The target was YjhB, a bacterial ADP-ribose pyrophosphatase of the NUDIX family.

Target sequence: MKKIQLVNEDYEGHVDVCRHACRGIVIKDGKILLSYESNEDKYIIPGGGVEEGETFAECCAREIKEETGMIVKPIEEYLEIEEFFLNWQHIQHYFLCEFVEDTGTQALTDAEIKNGDVPRWIRFEDAIGTFGRYEEFHDINIADYGLYRREFLALKALRKSNIFVSGKEDFEITYPEGNKWIF

Starting minibinder: MTEEELQELYDKLTTVMSKKEAQAFVDTVRRLFEEGTATKRNLSAMAAPGSSVYSVMQDFIKAVE

Predicted starting complex, target first:
């Protein structure tokens, strides 16, 4: 399993609080399942925060079902992305998932309803291209910059594994110049 | 920043995270305001992008500007 660590400018050099979230990569017929926030015109890999008493795999499956109405089977955690900011650490656990069934029914939170969240199947290379535009947000919306950069890194790390790419290409993770590892 | 505003934030956060996590989140927000270091940028960065928490924080930032 691969790990990526991103140190934000406001990181205070210590961690007092750690939060875990899980996200699932679901690929069918060359397309990846994304959540689309129609009122914000934004994409995200579906997932969410870990609840008390569940495993990371259970969290992944639950969040995907709630957000997209899709039932999936998490197969393998392939990546952790750790983000450091202030006195916090966020750990995003990324799973390879098998598609099982579309129930046709989401169970959205009030915030997700407000955002107009709908599931979308996007061609894998189009998803990478979309998240790869994260630099466009740097001076506009730092949260969108961080979101798209994180998801871009997650999809690039998947291509390096060669699980879903014919030809078994190796793909190195590129860290932004000046990004620091603090451990 | 008032304790009533922080309580409202806590109540909204507990709909999308555990009570323990929500309290830690509110404690960080309180500290930033008490120190005079709270900014739109660092408050937005506390919410993991693409989450229900992000939406809660954007509403909070708008309400306290």
């Amino acid at each position: 399993m691969k790990k990526i660590q991103l140190v934000n400018e406001d990181y205070e050099g210590h961690v007092d609080v750690c939060r875990h979230a899980c996200r699932g990569i679901v690929i069918k017929d060359g397309k990846i399942l994304l959540s689309y926030e129609s009122n914000e015109d934004k994409y995200i890999i579906p997932g969410g925060g870990v609840e008390e008493g569940e495993t990371f795999a259970e969290c992944c499956a639950r969040e995907i079902k709630e957000e997209t109405g899709m039932i999936v089977k998490p197969i393998e955690e392939y990546l952790e992305i750790e983000e450091f900011f202030l006195n916090w650490q966020h750990i995003q656990h990324y799973f390879l998932c098998e598609f099982v069934e579309d129930t046709g029914t989401q169970a959205l939170t009030d915030a997700e309803i407000k955002n107009g969240d709908v599931p979308r199947w996007i061609r894998f290379e189009d998803a990478i291209g979309t998240f790869g535009r994260y630099e466009e947000f740097h001076d506009i919306n730092i949260a969108d910059y961080g979101l798209y950069r994180r998801e871009f890194l997650a999809l690039k790390a998947l291509r390096k594994s060669n699980i879903f790419v014919s030809g078994k290409e190796d793909f190195e993770i590129t860290y932004p110049e000046g990004n620091k590892w603090i451990f | 920043m008032t304790e009533e505003e922080l309580q409202e934030l806590y109540d909204k956060l507990t709909t999308v995270m555990s009570k323990k996590e929500a309290q830690a989140f509110v404690d960080t927000v309180r500290r930033l305001f008490e120190e005079g270091t709270a900014t739109k940028r660092n408050l937005s960065a506390m919410a993991a992008p693409g989450s229900s928490v992000y939406s809660v924080m954007q509403d909070f930032i708008k309400a306290v500007e």

All structures and outcomes described here were predicted by a model rather than measured, and real binding may differ.

## Variant 1: Pro49Leu

Pro49, in binder helix 3, rested against target Ala143 and Leu147. With leucine in its place, predicted binding improved greatly. Leu49 packed against target Phe85 and His90, and its backbone hydrogen-bonded to Gln92 and Arg150. A longer hydrophobic side chain and a freer backbone probably allowed this fit. The variant became the parent for subsequent mutations.

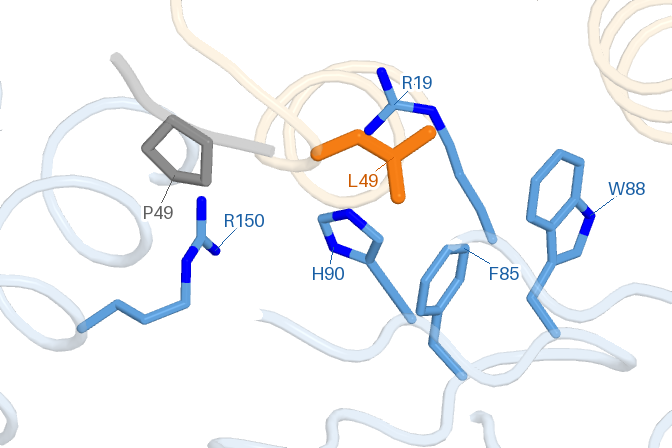
Pro49Leu, with the old binder overlaid on the new pose, showing the old side chain in gray, the new in orange, and target Arg19, Phe85, Trp88, His90 and Arg150 in blue. In every panel, a dashed line is a polar contact in that particular model; the description keeps to bonds found in a majority of the models.

## Variant 2: Gly50Val

Gly50, in a binder loop, grazed target Arg23, Leu147 and Arg150. Valine brought a large loss in modelled binding. The binder could no longer be placed reliably, suggesting that the loop needed glycine's small size or flexibility.

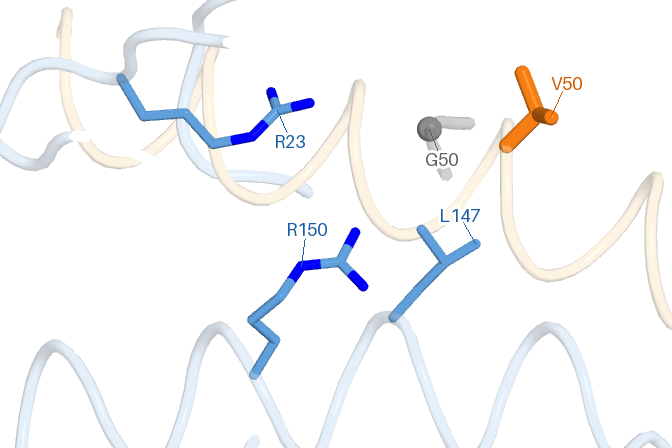
Gly50Val overlaid on the parent's pose, beside target Arg23, Leu147 and Arg150.

## Variant 3: Arg31Phe

Arg31, in binder helix 2, formed a salt bridge with target Glu12. Phenylalanine left the binder's predicted potency about the same. The ring only brushed Glu12, but new contacts from binder Thr28 and Asn42 may have offset the lost bridge. Arg31 was retained.

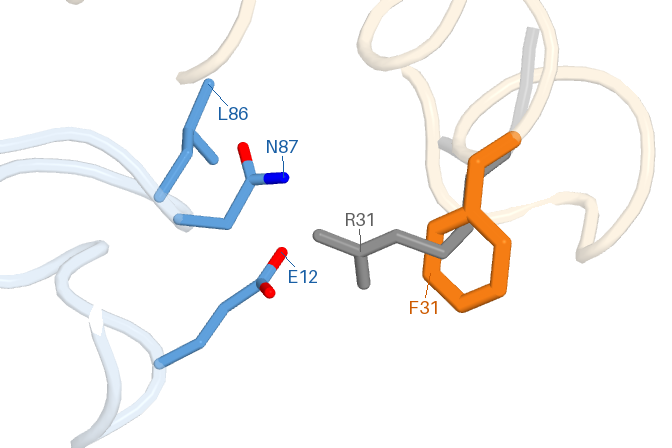
Arg31Phe beside target Glu12, Leu86 and Asn87.

## Variant 4: Ser55Gly

Ser55, in binder helix 4, hydrogen-bonded to target Asn115. With glycine, binding was predicted to deteriorate. Gly55 made no consistent contact, and the likely costs were the missing hydroxyl and glycine's tendency to destabilize helices.

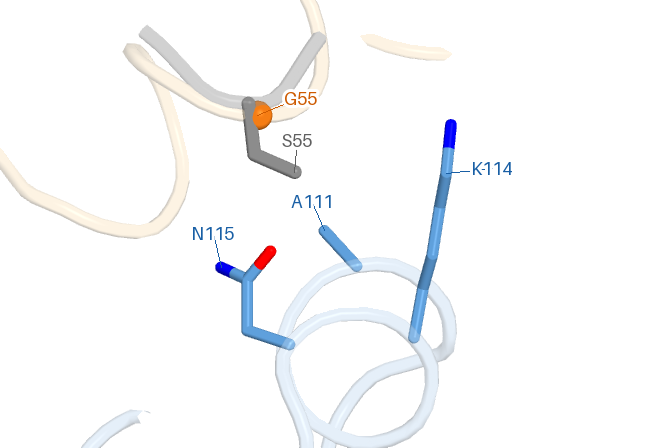
Ser55Gly beside target Ala111, Lys114 and Asn115.

## Variant 5: Leu49Pro/Gln58Ser

Binder Leu49 lay against target Phe85 and His90, while Gln58, in helix 4, skimmed target Glu40 and Lys114. The double mutation gave a large predicted loss relative to the parent. Pro49 touched target Leu147 but lacked leucine's aromatic contacts and backbone hydrogen bonds, and Ser58 had no steady partner. Given variant 1, proline was probably the main cause.

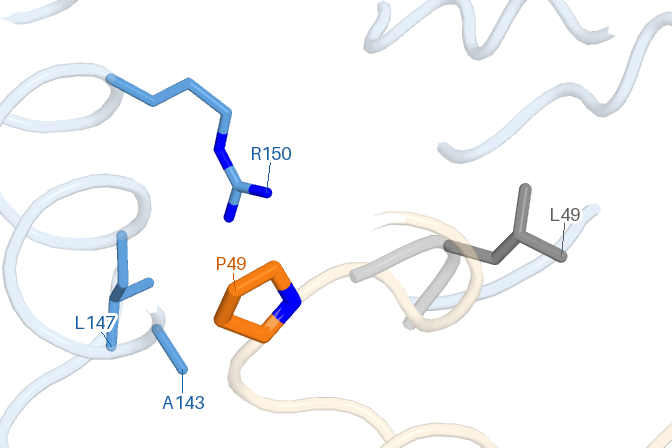
Leu49Pro, with the old binder overlaid on the new pose, beside target Ala143, Leu147 and Arg150.

## Variant 6: Leu49His/Tyr54Gln

Binder Leu49 was next mutated together with Tyr54, a helix 4 residue that hydrogen-bonded to target Asn141 and touched Ala143. The pair rendered the binder less potent in the model. His49 packed against and hydrogen-bonded to target His90 but lost Phe85, while Gln54 kept target Ala143 and bonded to Asp144. Polar contacts may have been a poor exchange for hydrophobic packing, although neither mutation was tested alone.

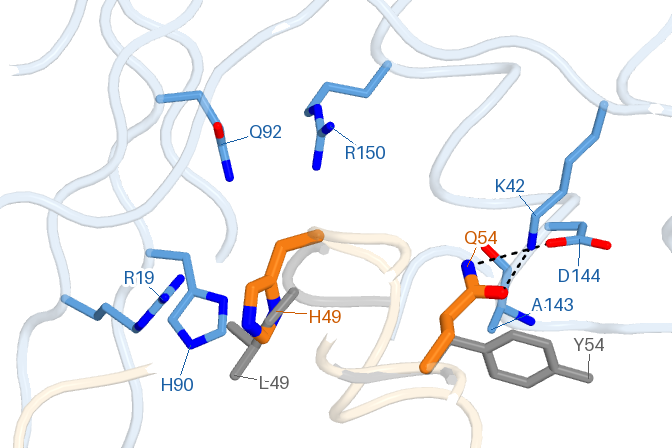
Leu49His/Tyr54Gln with target residues including His90, Ala143, Asp144 and Arg150.

## Variant 7: Leu49Tyr

Tyrosine replaced binder Leu49 beside target Phe85 and His90. Predicted binding deteriorated sharply. Tyr49 lay against target Arg19 and His90 without packing against Phe85, and binder Ser55 lost its hydrogen bond. The large, rigid ring probably fitted this site less well than an aliphatic chain.

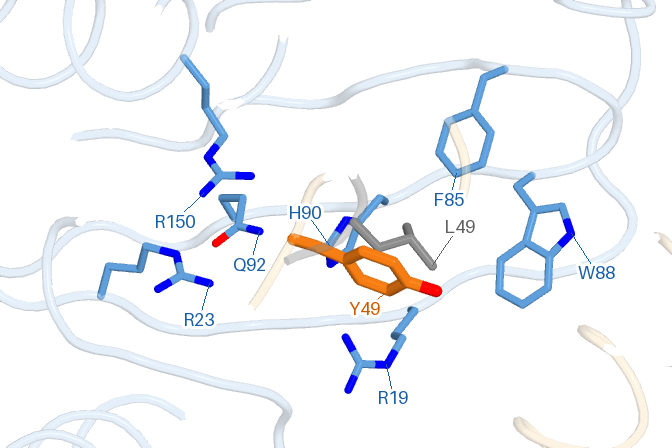
Leu49Tyr with target residues including Arg19, Arg23, Phe85 and His90.

## Variant 8: Ala48Leu

Ala48, in binder helix 3, touched target Ala143 and made a backbone hydrogen bond to Arg150. Leucine gave a gain in computed binding over the parent. Leu48 reached target Glu83, Phe85 and Gly146, and its backbone bonded to both His90 and Arg150. It apparently filled space that alanine had left empty, and this variant became the parent.

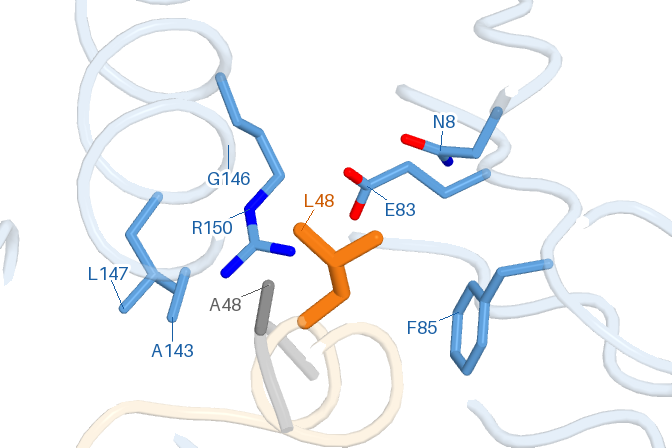
Ala48Leu with target residues including Glu83, Phe85, Gly146 and Arg150.

## Variant 9: Ala47Gly/Tyr54Leu

Ala47, in binder helix 3, lightly touched target Ala143 and Leu147, while binder Tyr54 still engaged target Asn141 and Ala143. Together the mutations raised predicted potency. Gly47 kept its faint contacts, and Leu54 retained Ala143 without the hydrogen bond to Asn141. Binder Leu48 exchanged target Glu83 for Ala143. The smaller residues may have let the helices settle around Ala143, but their contributions could not be separated. Both were carried forward.

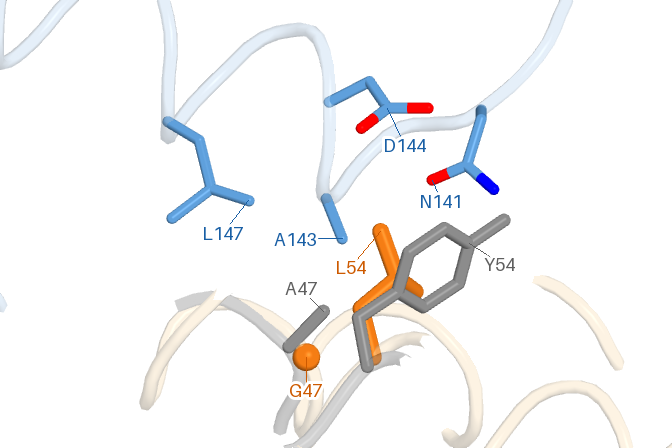
Ala47Gly/Tyr54Leu beside target Asn141, Ala143, Asp144 and Leu147.

## Variant 10: Ser44Leu

Ser44, in binder helix 3, scarcely reached target Ile142 and Ala143. With leucine, modelled binding persisted essentially unchanged. Leu44 leaned on target Asn141, a polar partner that probably offered little hydrophobic reward. The parent was kept.

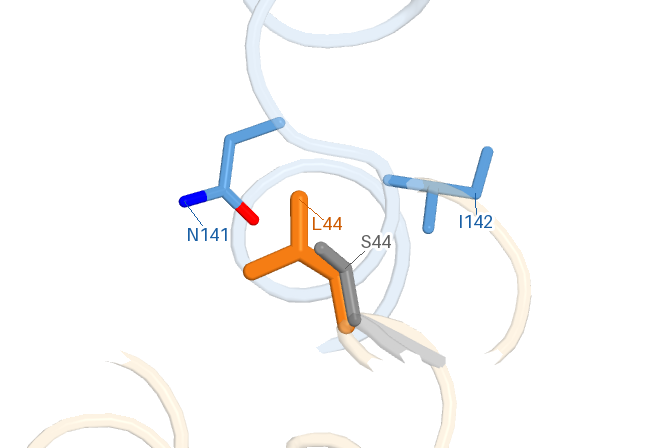
Ser44Leu beside target Asn141 and Ile142.

## Variant 11: Glu21Tyr/Gln58Ser

Glu21, in binder helix 2, formed a salt bridge with target Arg19, and binder Gln58 now grazed target Asn141. The predicted result was parity with the parent. Tyr21 spread across target Val17, Cys18, Arg19 and Trp88 and hydrogen-bonded to the Cys18 backbone, while Ser58 made no lasting contact. The added packing may have balanced the lost bridge. Neither mutation was retained.

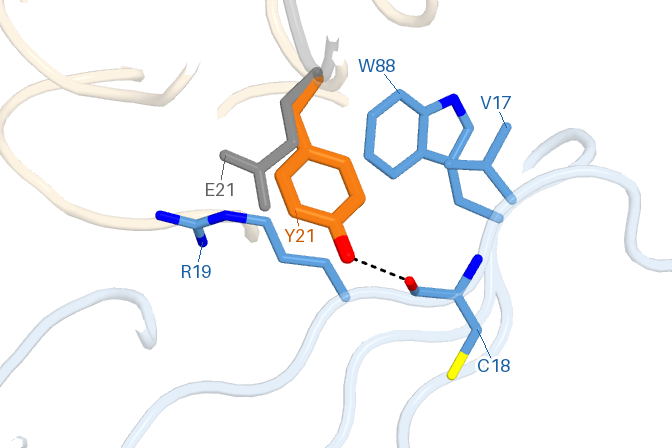
Glu21Tyr beside target Val17, Cys18, Arg19 and Trp88.

## Variant 12: Leu49Met

In this parent, Leu49 nestled against target Phe85, Trp88 and His90. Methionine made the binder neither more nor less potent in the model. It met the same rings, though the backbone bond to target Arg19 disappeared, suggesting that a flexible hydrophobic chain of similar size sufficed. Leucine stayed.

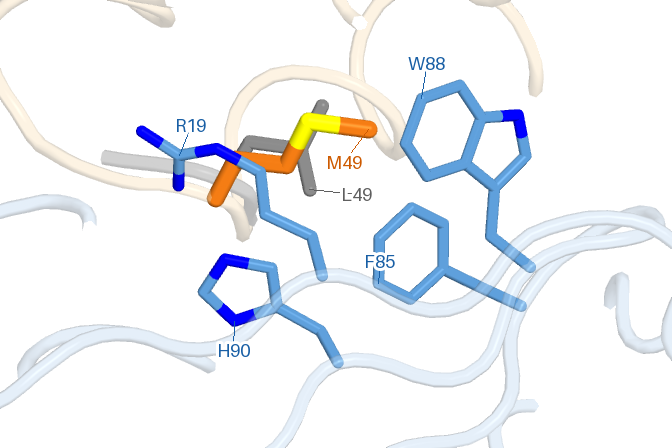
Leu49Met beside target Arg19, Phe85, Trp88 and His90.

## Variant 13: Gln58Tyr

Binder Gln58 made only glancing contact with target Asn141. With tyrosine, expected binding remained about the same. Tyr58 hydrogen-bonded to Asn141, perhaps merely replacing a bond to water, and was not adopted.

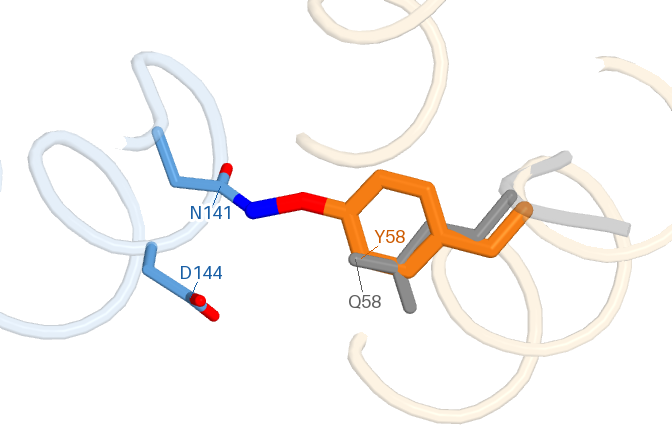
Gln58Tyr beside target Asn141 and Asp144.

## Variant 14: Gln58Lys

Lysine replaced the same binder glutamine near target Asn141. Computed binding was on a par with the parent, which was kept. Lys58 formed salt bridges with target Glu40 and Asp144 but also approached target Lys42, whose positive charge may have cancelled the benefit.

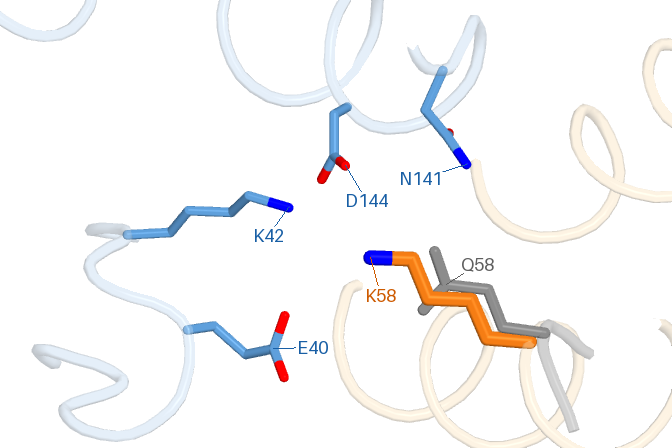
Gln58Lys beside target Glu40, Lys42, Asn141 and Asp144.

## Variant 15: Phe25Ser/Gln58Ile

Phe25, in binder helix 2, packed against target Trp88, while binder Gln58 skimmed target Asn141. The mutations left predicted potency essentially unaltered. Both new residues touched those partners only faintly. Phe25 seemed dispensable, perhaps because other binder residues also covered Trp88. The parent was again retained.

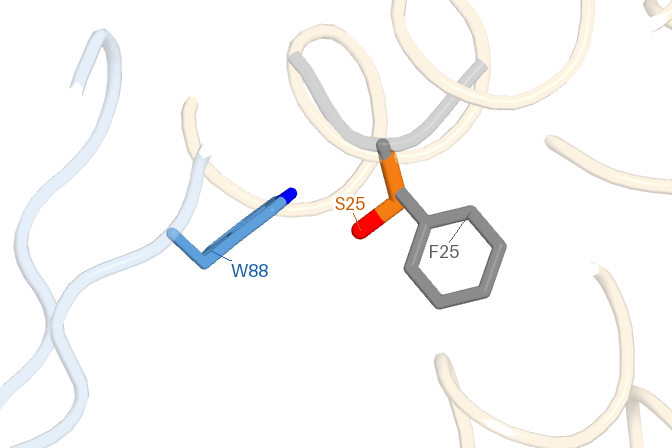
Phe25Ser beside target Trp88.

## Variant 16: Met46Glu

Met46, in binder helix 3, lay across target Phe85, Leu86 and Trp88. With glutamate, binding was predicted to deteriorate greatly. Glu46 found no stable partner, and binder Leu48 lost contact with target Ala143. This hydrophobic patch probably could not compensate for stripping water from a carboxylate.

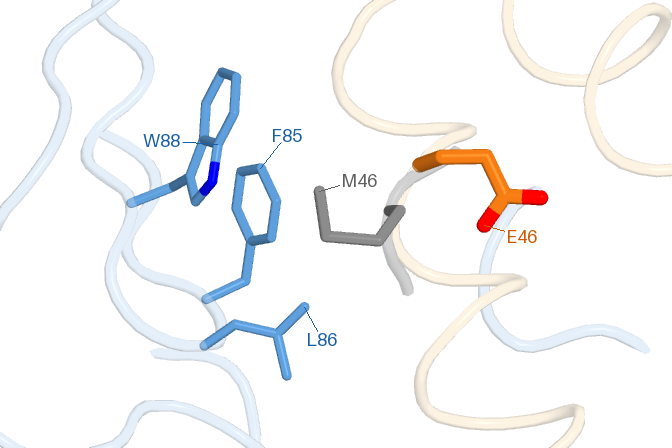
Met46Glu beside target Phe85, Leu86 and Trp88.

## Variant 17: Glu21Asn/Phe25Arg

Binder Glu21 paired with target Arg19, and binder Phe25 rested on target Trp88. Replacing both produced a large loss in modelled binding. Asn21 touched Arg19 without a salt bridge. Arg25 contacted target Trp88 and His90 but came close to Arg19, and binder Ala24 and Thr28 lost contacts. Since each position had tolerated another substitution, a plausible cause was adding a positive charge near Arg19 while removing a negative one.

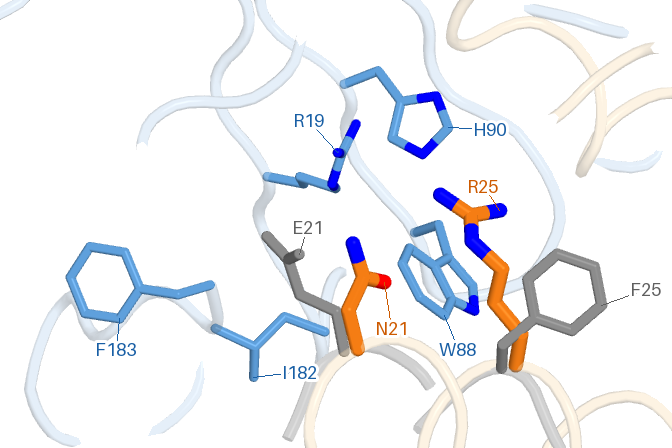
Glu21Asn/Phe25Arg with target residues including Arg19, Trp88 and His90.

## The final design

The best design was variant 9, which carried Ala47Gly/Ala48Leu/Pro49Leu/Tyr54Leu. It was predicted to bind far better than the starting design, with a confidently modelled interface.

Final sequence: MTEEELQELYDKLTTVMSKKEAQAFVDTVRRLFEEGTATKRNLSAMGLLGSSVLSVMQDFIKAVE

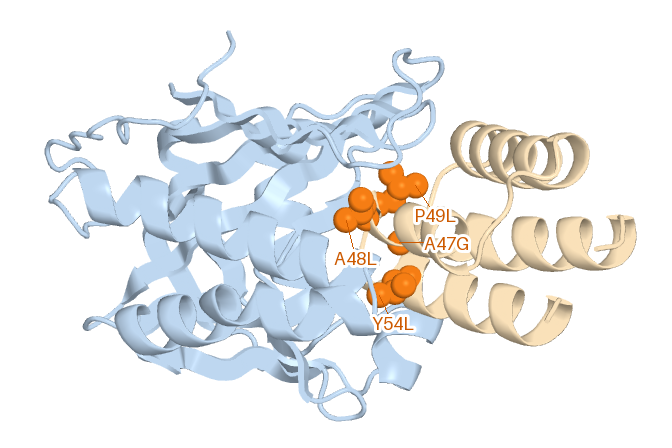
The final complex, with the target in pale blue, the binder in pale orange and the side chains that differ from the start as orange spheres.

The predictions favored a hydrophobic center on binder helix 3, facing target Phe85, Leu86, Trp88 and His90. This meant methionine at binder position 46, leucine at 48, and leucine or methionine at 49, followed by glycine at 50. Backbone hydrogen bonds from positions 48 and 49 to target His90, Arg150 and Arg19 accompanied the packing. Near target Ala143, binder Gly47 and Leu54 were favored as a pair. Serine was preferred to glycine at 55, although its bond to target Asn115 was absent from the final model.

Binder positions 21, 25, 31, 44 and 58 accepted some substitutions, but new contacts there brought no predicted gain. The models argued against proline or tyrosine at 49, valine at 50, a negative charge at 46, and an unbalanced positive charge beside target Arg19.